# Reviewing an antibody interface with an HxlR-family regulator

## The site and the starting design

This site asks a binder to pair with exposed charges while covering the small nonpolar patches between them. Glutamates, an aspartate and arginines lie among proline, valine and leucine side chains, and burying any of those charges means replacing the water around it. The target is a DNA-binding transcriptional regulator of the HxlR family, and the binder is an antibody Fv.

Target sequence: MRKPVETATRVCPVEVATAVLGGAWKLTIVKHLLEKPYRYGQLCRALPLAPPRSLTRQLRELEEDGIVRREVYAEVPPKVEYSLTPLGDSLAPIVDQINAWGKSYPQ

Starting design: VH: QVQLVQSGAEVKKPGASVKVSCKASGYNVLLYEMHWVRQAPGQGLEWMGRIDLFRGRTKYAPRLQDRVTMTRDTSTSTVYMELSSLRSEDTAVYYCARDTNKIGAKLDYWGQGTTVTVSS VL: DVVMTQSPLSLPVTLGQPASISCKSSQSVVYSDDISLLNWFQQRPGQSPRRLIYEASKRDSGVPDRFSGSGSGTDFTLKISRVEAEDVGVYYCMQTFYPPPTFGQGTRLEIK

In silico complex, binder last:
């Protein structure tokens, strides 16, 4: 368990959710993966404002937190595929509500 | 308490099918995956496939994918593994085992095993 | 598929003495610098497998500290510092880095 998540478990459930989902790109990554699995390059194109290093770090954190599955197939060249775990899939109604709220945000 | 309780032993003839159940309790089953692993007499462990209980998505071992089907019933927290076109080499103990979805910590709880005997 | 090779396949040990089991993978199973996706299981006679070690070196809850795992990449070792009678069984390594997950062929530990 990542330290920020472990620390949050001793505080409250909202802080657990923030520790797991916090970051510029994590909710957007989850939103895309709710539709279908992606390879890394497809995620880069889907999130063009995410610097590659930040995208890679946030994907790793999502994987360590049990939200994202990364599968590496031993073929030539190696195939790397990202998808949601069942825990990640359970975020669907939360992501839908966050997206709806974001649409209504004053611009 | 996490518990995985499997159905009882089965004796089948070659060419038949068998369906083994695994009832899960003691945790939120919708947030986890279940794997199936078998062990022929005196042999090692062979991974057969996995199923998630949330969406019912499956992944099967390539050697078995033509003959294995995994399903789940969320209302009873039960997963099923069905193996068709049985052969004598399918004689084994069949286990269900829980996947935590943590990258380095797989198969933390195992069912008691179900003996399937295929004989003519 | 990644092949996991265990040695020895049979390991007779005198009670109270150390035991060491090797597991080698045909490809690296390193996820990151500190993490190899390698598990160890114990199967006592007539029982289901029980996970002992995850991430190559981390003991599961309730596993005695006489069990330790080490190694990274392709070469892994399970050690028992002082073998006890209840340690009799078959030990399996398993990798989960490359689908499908694959097991070693097992090492039978016996008291001689």
């Amino acid at each position: 368990m990542r330290k920020p998540v472990e620390t949050a478990t001793r505080v409250c459930p909202v802080e657990v959710a923030t520790a797991v989902l916090g970051g510029a790109w994590k909710l957007t990554i989850v939103k895309h993966l709710l539709e279908k699995p992606y390879r890394y390059g497809q995620l880069c194109r889907a999130l063009p404002l995410a610097p590659p290093r930040s995208l890679t770090r946030q994907l790793r954190e999502l994987e360590e937190d049990g939200i994202v599955r990364r599968e590496v197939y031993a073929e030539v060249p190696p195939k790397v595929e990202y998808s949601l775990t069942p825990l990640g899939d359970s975020l669907a109604p939360i992501v839908d509500q966050i997206n709806a709220w974001g649409k209504s945000y004053p611009q | 308490q996490v518990q995985l309780v499997q159905s009882g032993a089965e004796v089948k003839k070659p060419g038949a099918s068998v369906k083994v159940s695994c009832k899960a309790s003691g945790y939120n089953v919708l947030l986890y995956e279940m794997h199936w692993v078998r062990q022929a007499p005196g042999q090692g462990l062979e991974w057969m496939g996995r199923i998630d209980l949330f969406r019912g998505r499956t992944k099967y071992a390539p050697r078995l994918q033509d003959r294995v089907t995994m399903t789940r019933d969320t209302s009873t927290s039960t997963v099923y593994m069905e193996l068709s076109s049985l052969r004598s080499e399918d004689t084994a103990v069949y286990y269900c085992a829980r996947d935590t979805n943590k990258i380095g910590a797989k198969l933390d709880y195992w069912g008691q095993g179900t003996t399937v005997t295929v004989s003519s | 598929d990644v092949v996991m090779t265990q040695s020895p396949l049979s390991l007779p040990v005198t009670l109270g003495q150390p035991a060491s089991i090797s597991c080698k993978s045909s490809q690296s199973v390193v996820y990151s610098d500190d993490i190899s996706l390698l598990n160890w299981f114990q199967q006592r006679p007539g029982q289901s497998p029980r996970r002992l070690i995850y991430e190559a070196s981390k003991r599961d809850s309730g596993v005695p500290d006489r069990f330790s795992g080490s190694g990274s990449g392709t070469d892994f070792t399970l050690k028992i510092s002082r073998v006890e009678a209840e340690d009799v069984g078959v030990y399996y390594c398993m990798q989960t880095f490359y689908p499908p997950p694959t097991f070693g062929q097992g090492t039978r530990l016996e008291i001689k």

All structures and effects on binding are a prediction model's presumably reasonable guesses, not measurements. Binder residues are marked HC (heavy chain) or LC (light chain), and unmarked residues belong to the target. Numbering is sequential along each chain and follows no antibody scheme. Each round modifies the template, meaning the best design so far.

## CDR-L3 and the target strand

Round 1 makes the substitution LC P99V. If I had to sum up its predicted effect in a word, it'd be better. LC Pro99 rests against Glu71 and Tyr73 on a target strand. Valine keeps both contacts and adds a backbone-to-backbone hydrogen bond with Val72. Proline lacks an amide hydrogen and restricts the backbone, so replacing it plausibly lets the loop pair with the strand. LC Val99 enters the template.

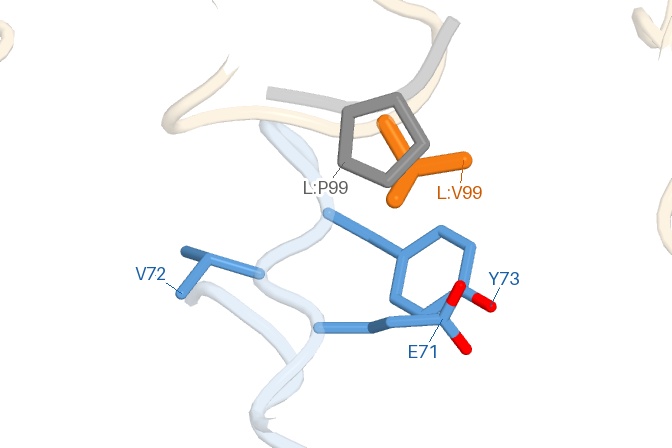
LC P99V beside Glu71, Val72 and Tyr73, with the old side chain in gray, the new one in orange and target residues in blue. Here and below, any dashes link polar atoms that lie close in one sampled model; the discussion ignores those that don't recur across predictions.

In round 2, swapping in HC L30M + HC R50E + LC V99K is predicted to leave the antibody a weaker binder. HC Arg50 forms a salt bridge with Glu71 and lies against Arg69. Glutamate loses both contacts and puts a negative charge near Glu71. LC Lys99 keeps the backbone bond, and both it and HC Lys59 now pair with Glu71. LC Ser32 gains a hydrogen bond to Arg60, while HC position 30 only grazes Pro86 with either side chain. The charge reversal is the likeliest cost, though it is not isolated. The template stays.

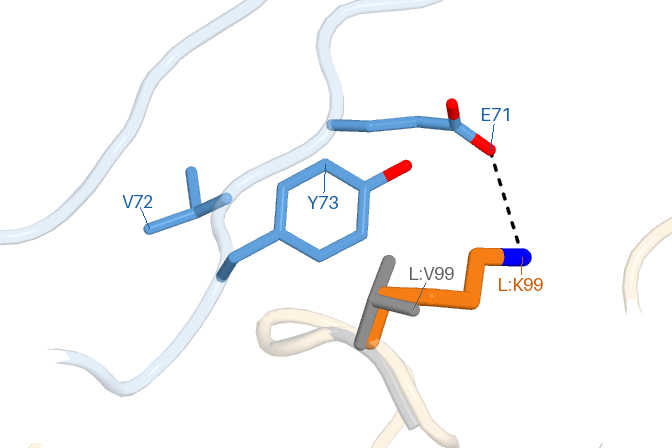
LC V99K with Glu71, Val72 and Tyr73.

Round 3 combines HC N101D + LC S32N + LC Y98P. Relative to the template, these make the predicted interaction far weaker. Beforehand, HC Asn101 touches Gly66, LC Ser32 brushes Arg60, and LC Tyr98 covers Val72 and Ala74. The variant cannot be placed reliably on the target, so there are no new contacts to interpret. Proline might remove the aromatic packing and distort the loop beside the backbone bond, but any of the three could contribute. None is kept.

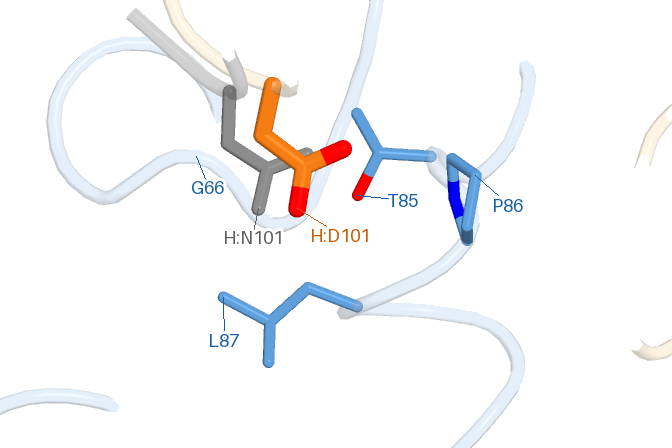
HC N101D with Gly66, Thr85, Pro86 and Leu87.

## CDR-H3 and the helical glutamates

Round 4 tries HC I103L. In a word, the prediction is neutral. HC Ile103 lies against Glu63 and Glu64, whereas leucine here reaches only Glu64. The two side chains are alike in size and both can rest on the nonpolar part of a glutamate, which may explain the tolerance. The template keeps isoleucine.

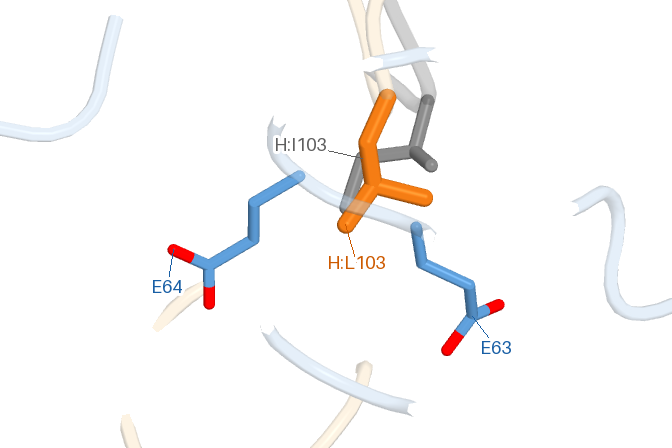
HC I103L beside Glu63 and Glu64.

In round 5, swapping in HC K102R + HC I103L + LC F97Y is expected to give a stronger binder. HC Arg102 skims Met1 and Glu64, where lysine has no lasting contact. HC Leu103 now touches both glutamates, and LC Tyr97 sits on Val72 as phenylalanine does. Elsewhere, HC Asn101 gains contact with Thr85 and HC Phe54 loses Ser90. These modest shifts do not single out a cause. Since leucine alone is neutral, the gain presumably involves the other substitutions or the combination. All three enter the template.

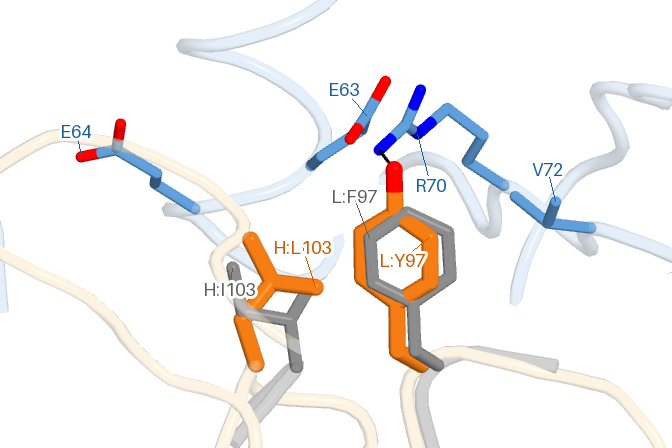
HC I103L + LC F97Y with Glu63, Glu64, Arg70 and Val72.

## The heavy-chain loops across the site

Round 6 brings HC F54L + HC R57K + LC V29L. Relative to the template, the modelled interaction is neither stronger nor weaker. HC Leu54 stays on Asp89 and trades Pro86 for Ser90. HC Lys57 preserves arginine's salt bridge to Asp89 and its hydrogen bond to the Leu84 backbone, without the close approach to Arg69. LC position 29 remains out of contact. HC Lys59 gains a salt bridge to Glu71, while HC Asn101 leaves Thr85. Either positive side chain seems to serve at HC position 57. The template is unchanged.

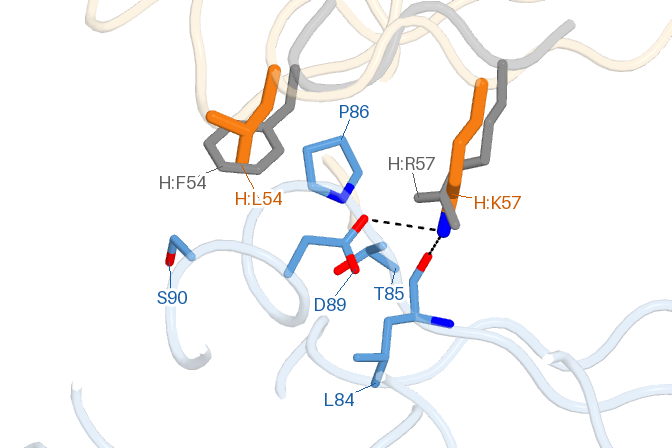
HC F54L + HC R57K with Leu84, Thr85, Pro86, Asp89 and Ser90.

Round 7 tests HC F54L + HC A105V + HC L107F. My one-word summary of the computed result is neutral. HC Leu54 keeps Asp89 and gives up Pro86, and HC positions 105 and 107 make no persistent target contact before or after. HC Arg57 loses its hydrogen bond to Leu84, which suggests that this bond is dispensable here. The substitutions are not carried forward.

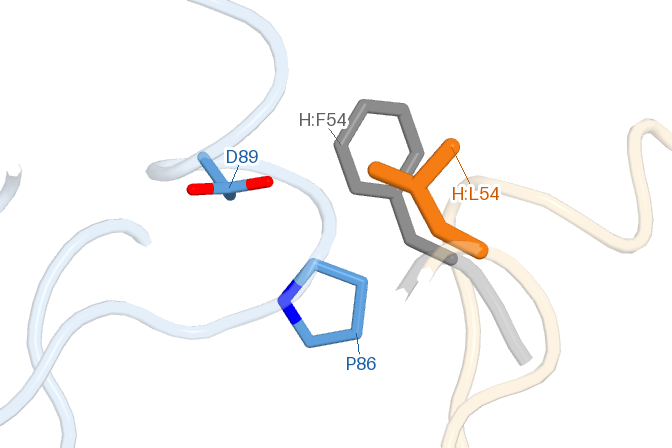
HC F54L beside Pro86 and Asp89.

In round 8, swapping in HC L103Y is predicted to leave a weaker binder. Leucine touches Glu63 and Glu64, but tyrosine touches only Glu64. The same contact loss is harmless in round 4, so it cannot be the whole explanation. The larger, rigid ring may fit poorly against the helix. HC Leu103 stays.

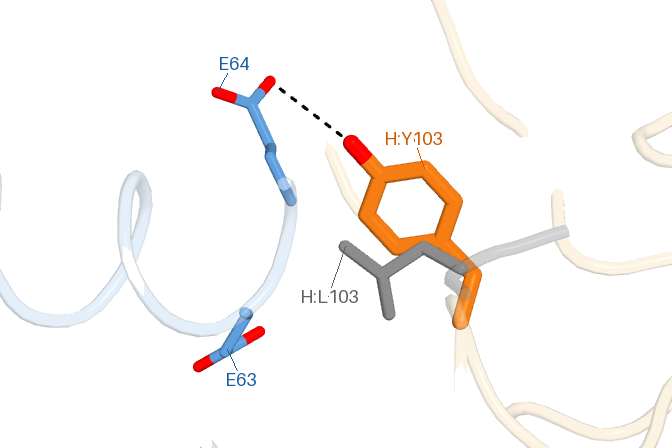
HC L103Y beside Glu63 and Glu64.

Round 9 introduces HC R50W + HC R55Y + LC V99Q. Compared with the template, the computed interaction is far weaker. HC Trp50 still lies against Arg69 and HC Tyr55 against Asp89, but the arginines' salt bridges to Glu71 and Asp89 are gone. LC Gln99 retains valine's contacts, including the backbone bond, and HC Lys59 picks up Glu71. Aromatic packing appears to be a poor replacement for charge pairing at these carboxylates, though the loss cannot be divided among the substitutions. The template stands.

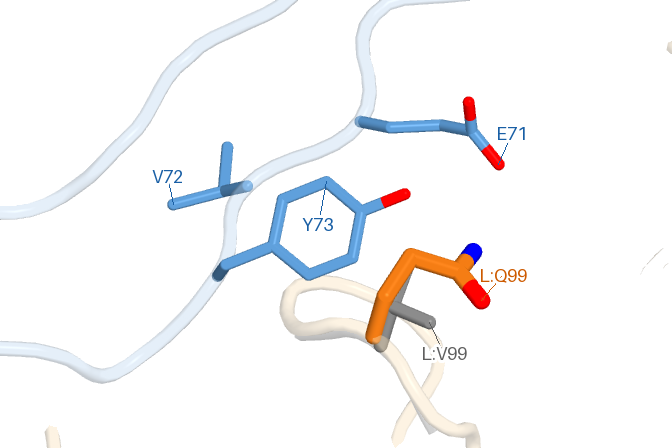
LC V99Q with Glu71, Val72 and Tyr73.

## The periphery and the Pro86 patch

Round 10 makes LC V30R. Summed up in a word, its predicted effect is neutral. Neither side chain holds a contact with the target, so the added charge apparently finds no partner. LC Val30 remains.

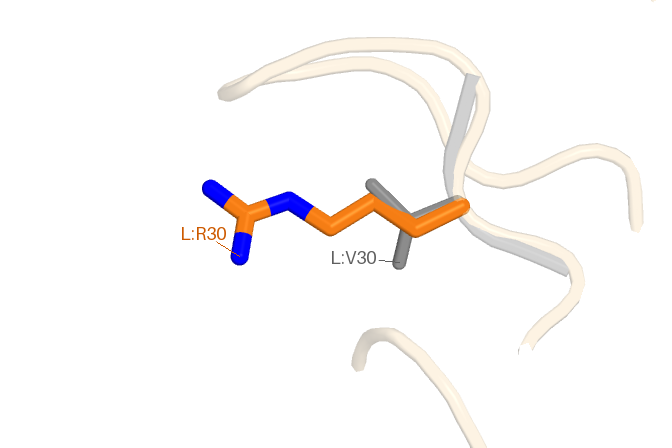
LC V30R, with no target residue near enough to draw.

In round 11, swapping in HC F54L alone is expected to give an equally good binder. Leucine again keeps Asp89 and loses Pro86. Together with rounds 6 and 7, this suggests that an aromatic ring is not required here. The template retains phenylalanine.

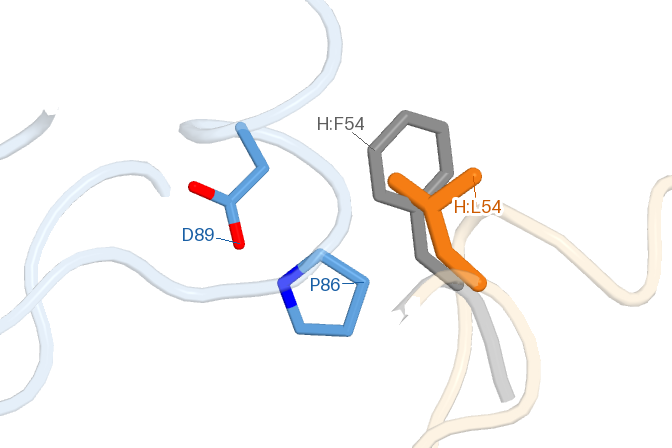
HC F54L with Pro86 and Asp89.

Round 12 tries LC T96S. Relative to the template, it makes the predicted interaction neither stronger nor weaker. Although the position is in CDR-L3, neither residue engages the target steadily, and the lost methyl group seems unimportant. LC Thr96 stays.

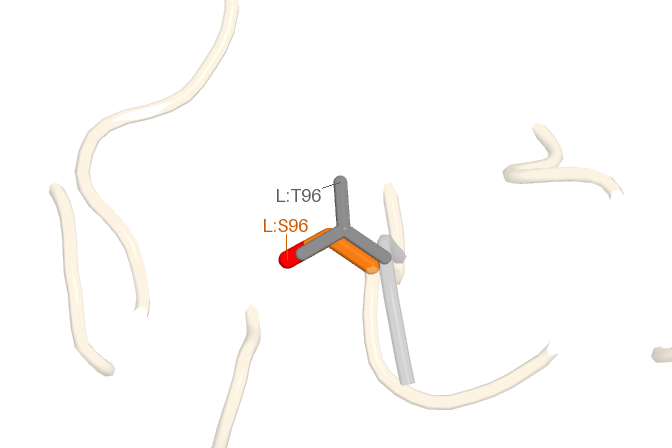
LC T96S, with no target residue within drawing range.

Round 13 combines HC K106Q + LC V30Q + LC D60A. If I had to give the prediction one word, it'd be neutral. These positions, in CDR-H3, CDR-L1 and CDR-L2, have no stable target contact in either form. Removing charges that have no partner on the target probably matters little. None of the substitutions is adopted.

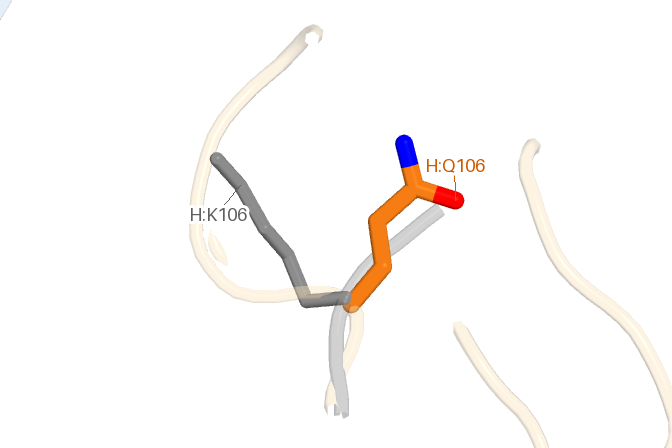
HC K106Q, with no target residue close enough to show.

## Asp89 and the strand contacts

In round 14, swapping in HC R57E is predicted to leave the antibody a weaker binder. Glutamate turns a like-charge approach to Arg69 into a salt bridge, and HC Phe54 regains Ser90. However, the Asp89 salt bridge and the Leu84 hydrogen bond both disappear. Since round 6 tolerates lysine and round 7 tolerates losing the hydrogen bond, a positive charge near Asp89 is probably what counts most. HC Arg57 stays.

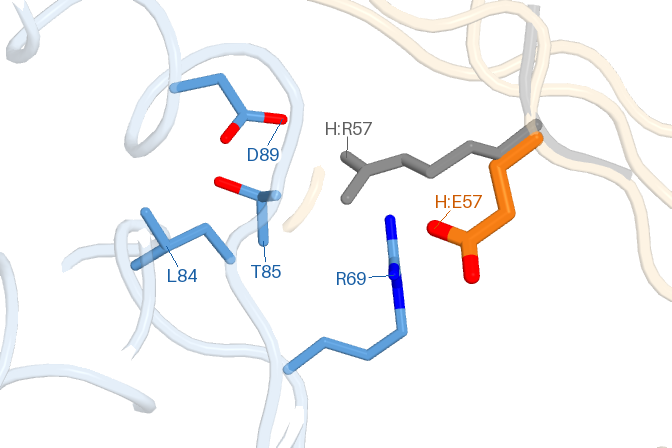
HC R57E with Arg69, Leu84, Thr85 and Asp89.

Round 15 makes LC V99Y. Against the template, the modelled interaction is neither stronger nor weaker. Tyrosine loses contact with Glu71 but keeps Tyr73 and the backbone bond to Val72. This fits the idea that the gain over proline comes mainly from the backbone. LC Val99 is retained.

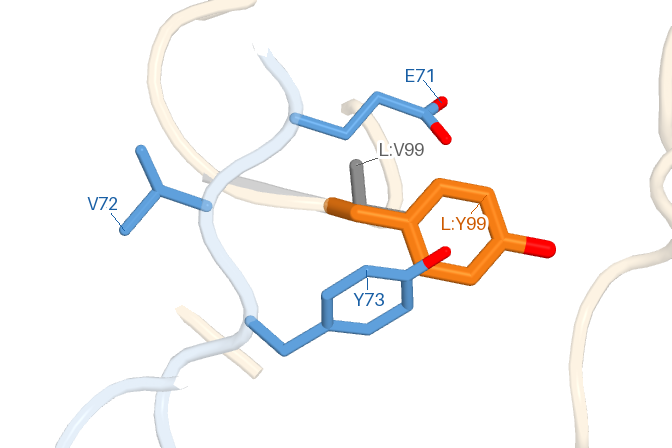
LC V99Y with Glu71, Val72 and Tyr73.

## The whole interface

The best design is the template from round 5, carrying HC K102R + HC I103L + LC F97Y + LC P99V. It is predicted to be far better than the starting design, and its interface is modelled with confidence.

Final design: VH: QVQLVQSGAEVKKPGASVKVSCKASGYNVLLYEMHWVRQAPGQGLEWMGRIDLFRGRTKYAPRLQDRVTMTRDTSTSTVYMELSSLRSEDTAVYYCARDTNRLGAKLDYWGQGTTVTVSS VL: DVVMTQSPLSLPVTLGQPASISCKSSQSVVYSDDISLLNWFQQRPGQSPRRLIYEASKRDSGVPDRFSGSGSGTDFTLKISRVEAEDVGVYYCMQTYYVPPTFGQGTRLEIK

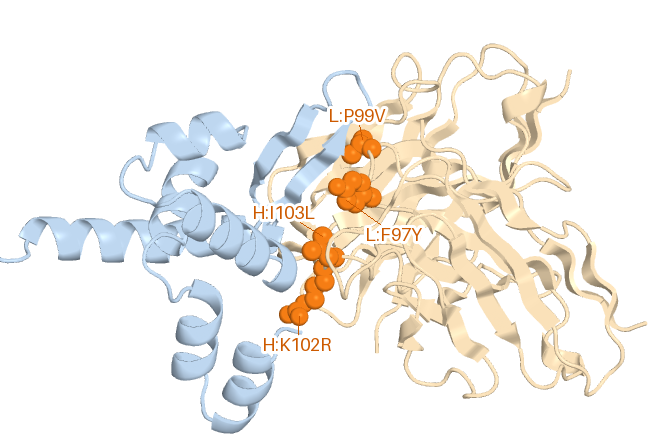
The final complex, with the target in pale blue, the binder in pale orange and side chains that differ from the start as orange spheres.

The predictions favor positive side chains facing the target's carboxylates: HC Arg50 at Glu71, and HC Arg55 and HC Arg57 at Asp89. Only HC position 57 is tested alone, and lysine also appears acceptable there. Along the strand, they favor a residue at LC position 99 whose backbone can bond to Val72, with valine and tyrosine doing about equally well. At HC position 103, they favor leucine or isoleucine against the helical glutamates.

The modelled interface also rests on aromatics at LC positions 97 and 98 over Val72. HC Glu33 with Arg69, HC Lys59 with Tyr73 and LC Tyr31 with Glu63 supply further polar contacts, though none is varied. HC position 54 accepts phenylalanine or leucine.

The predictions argue against glutamate at HC position 57 and tyrosine at HC position 103. On the less direct evidence of combined substitutions, they also discourage removing the positive charges at HC positions 50 and 55, or placing proline at LC position 98.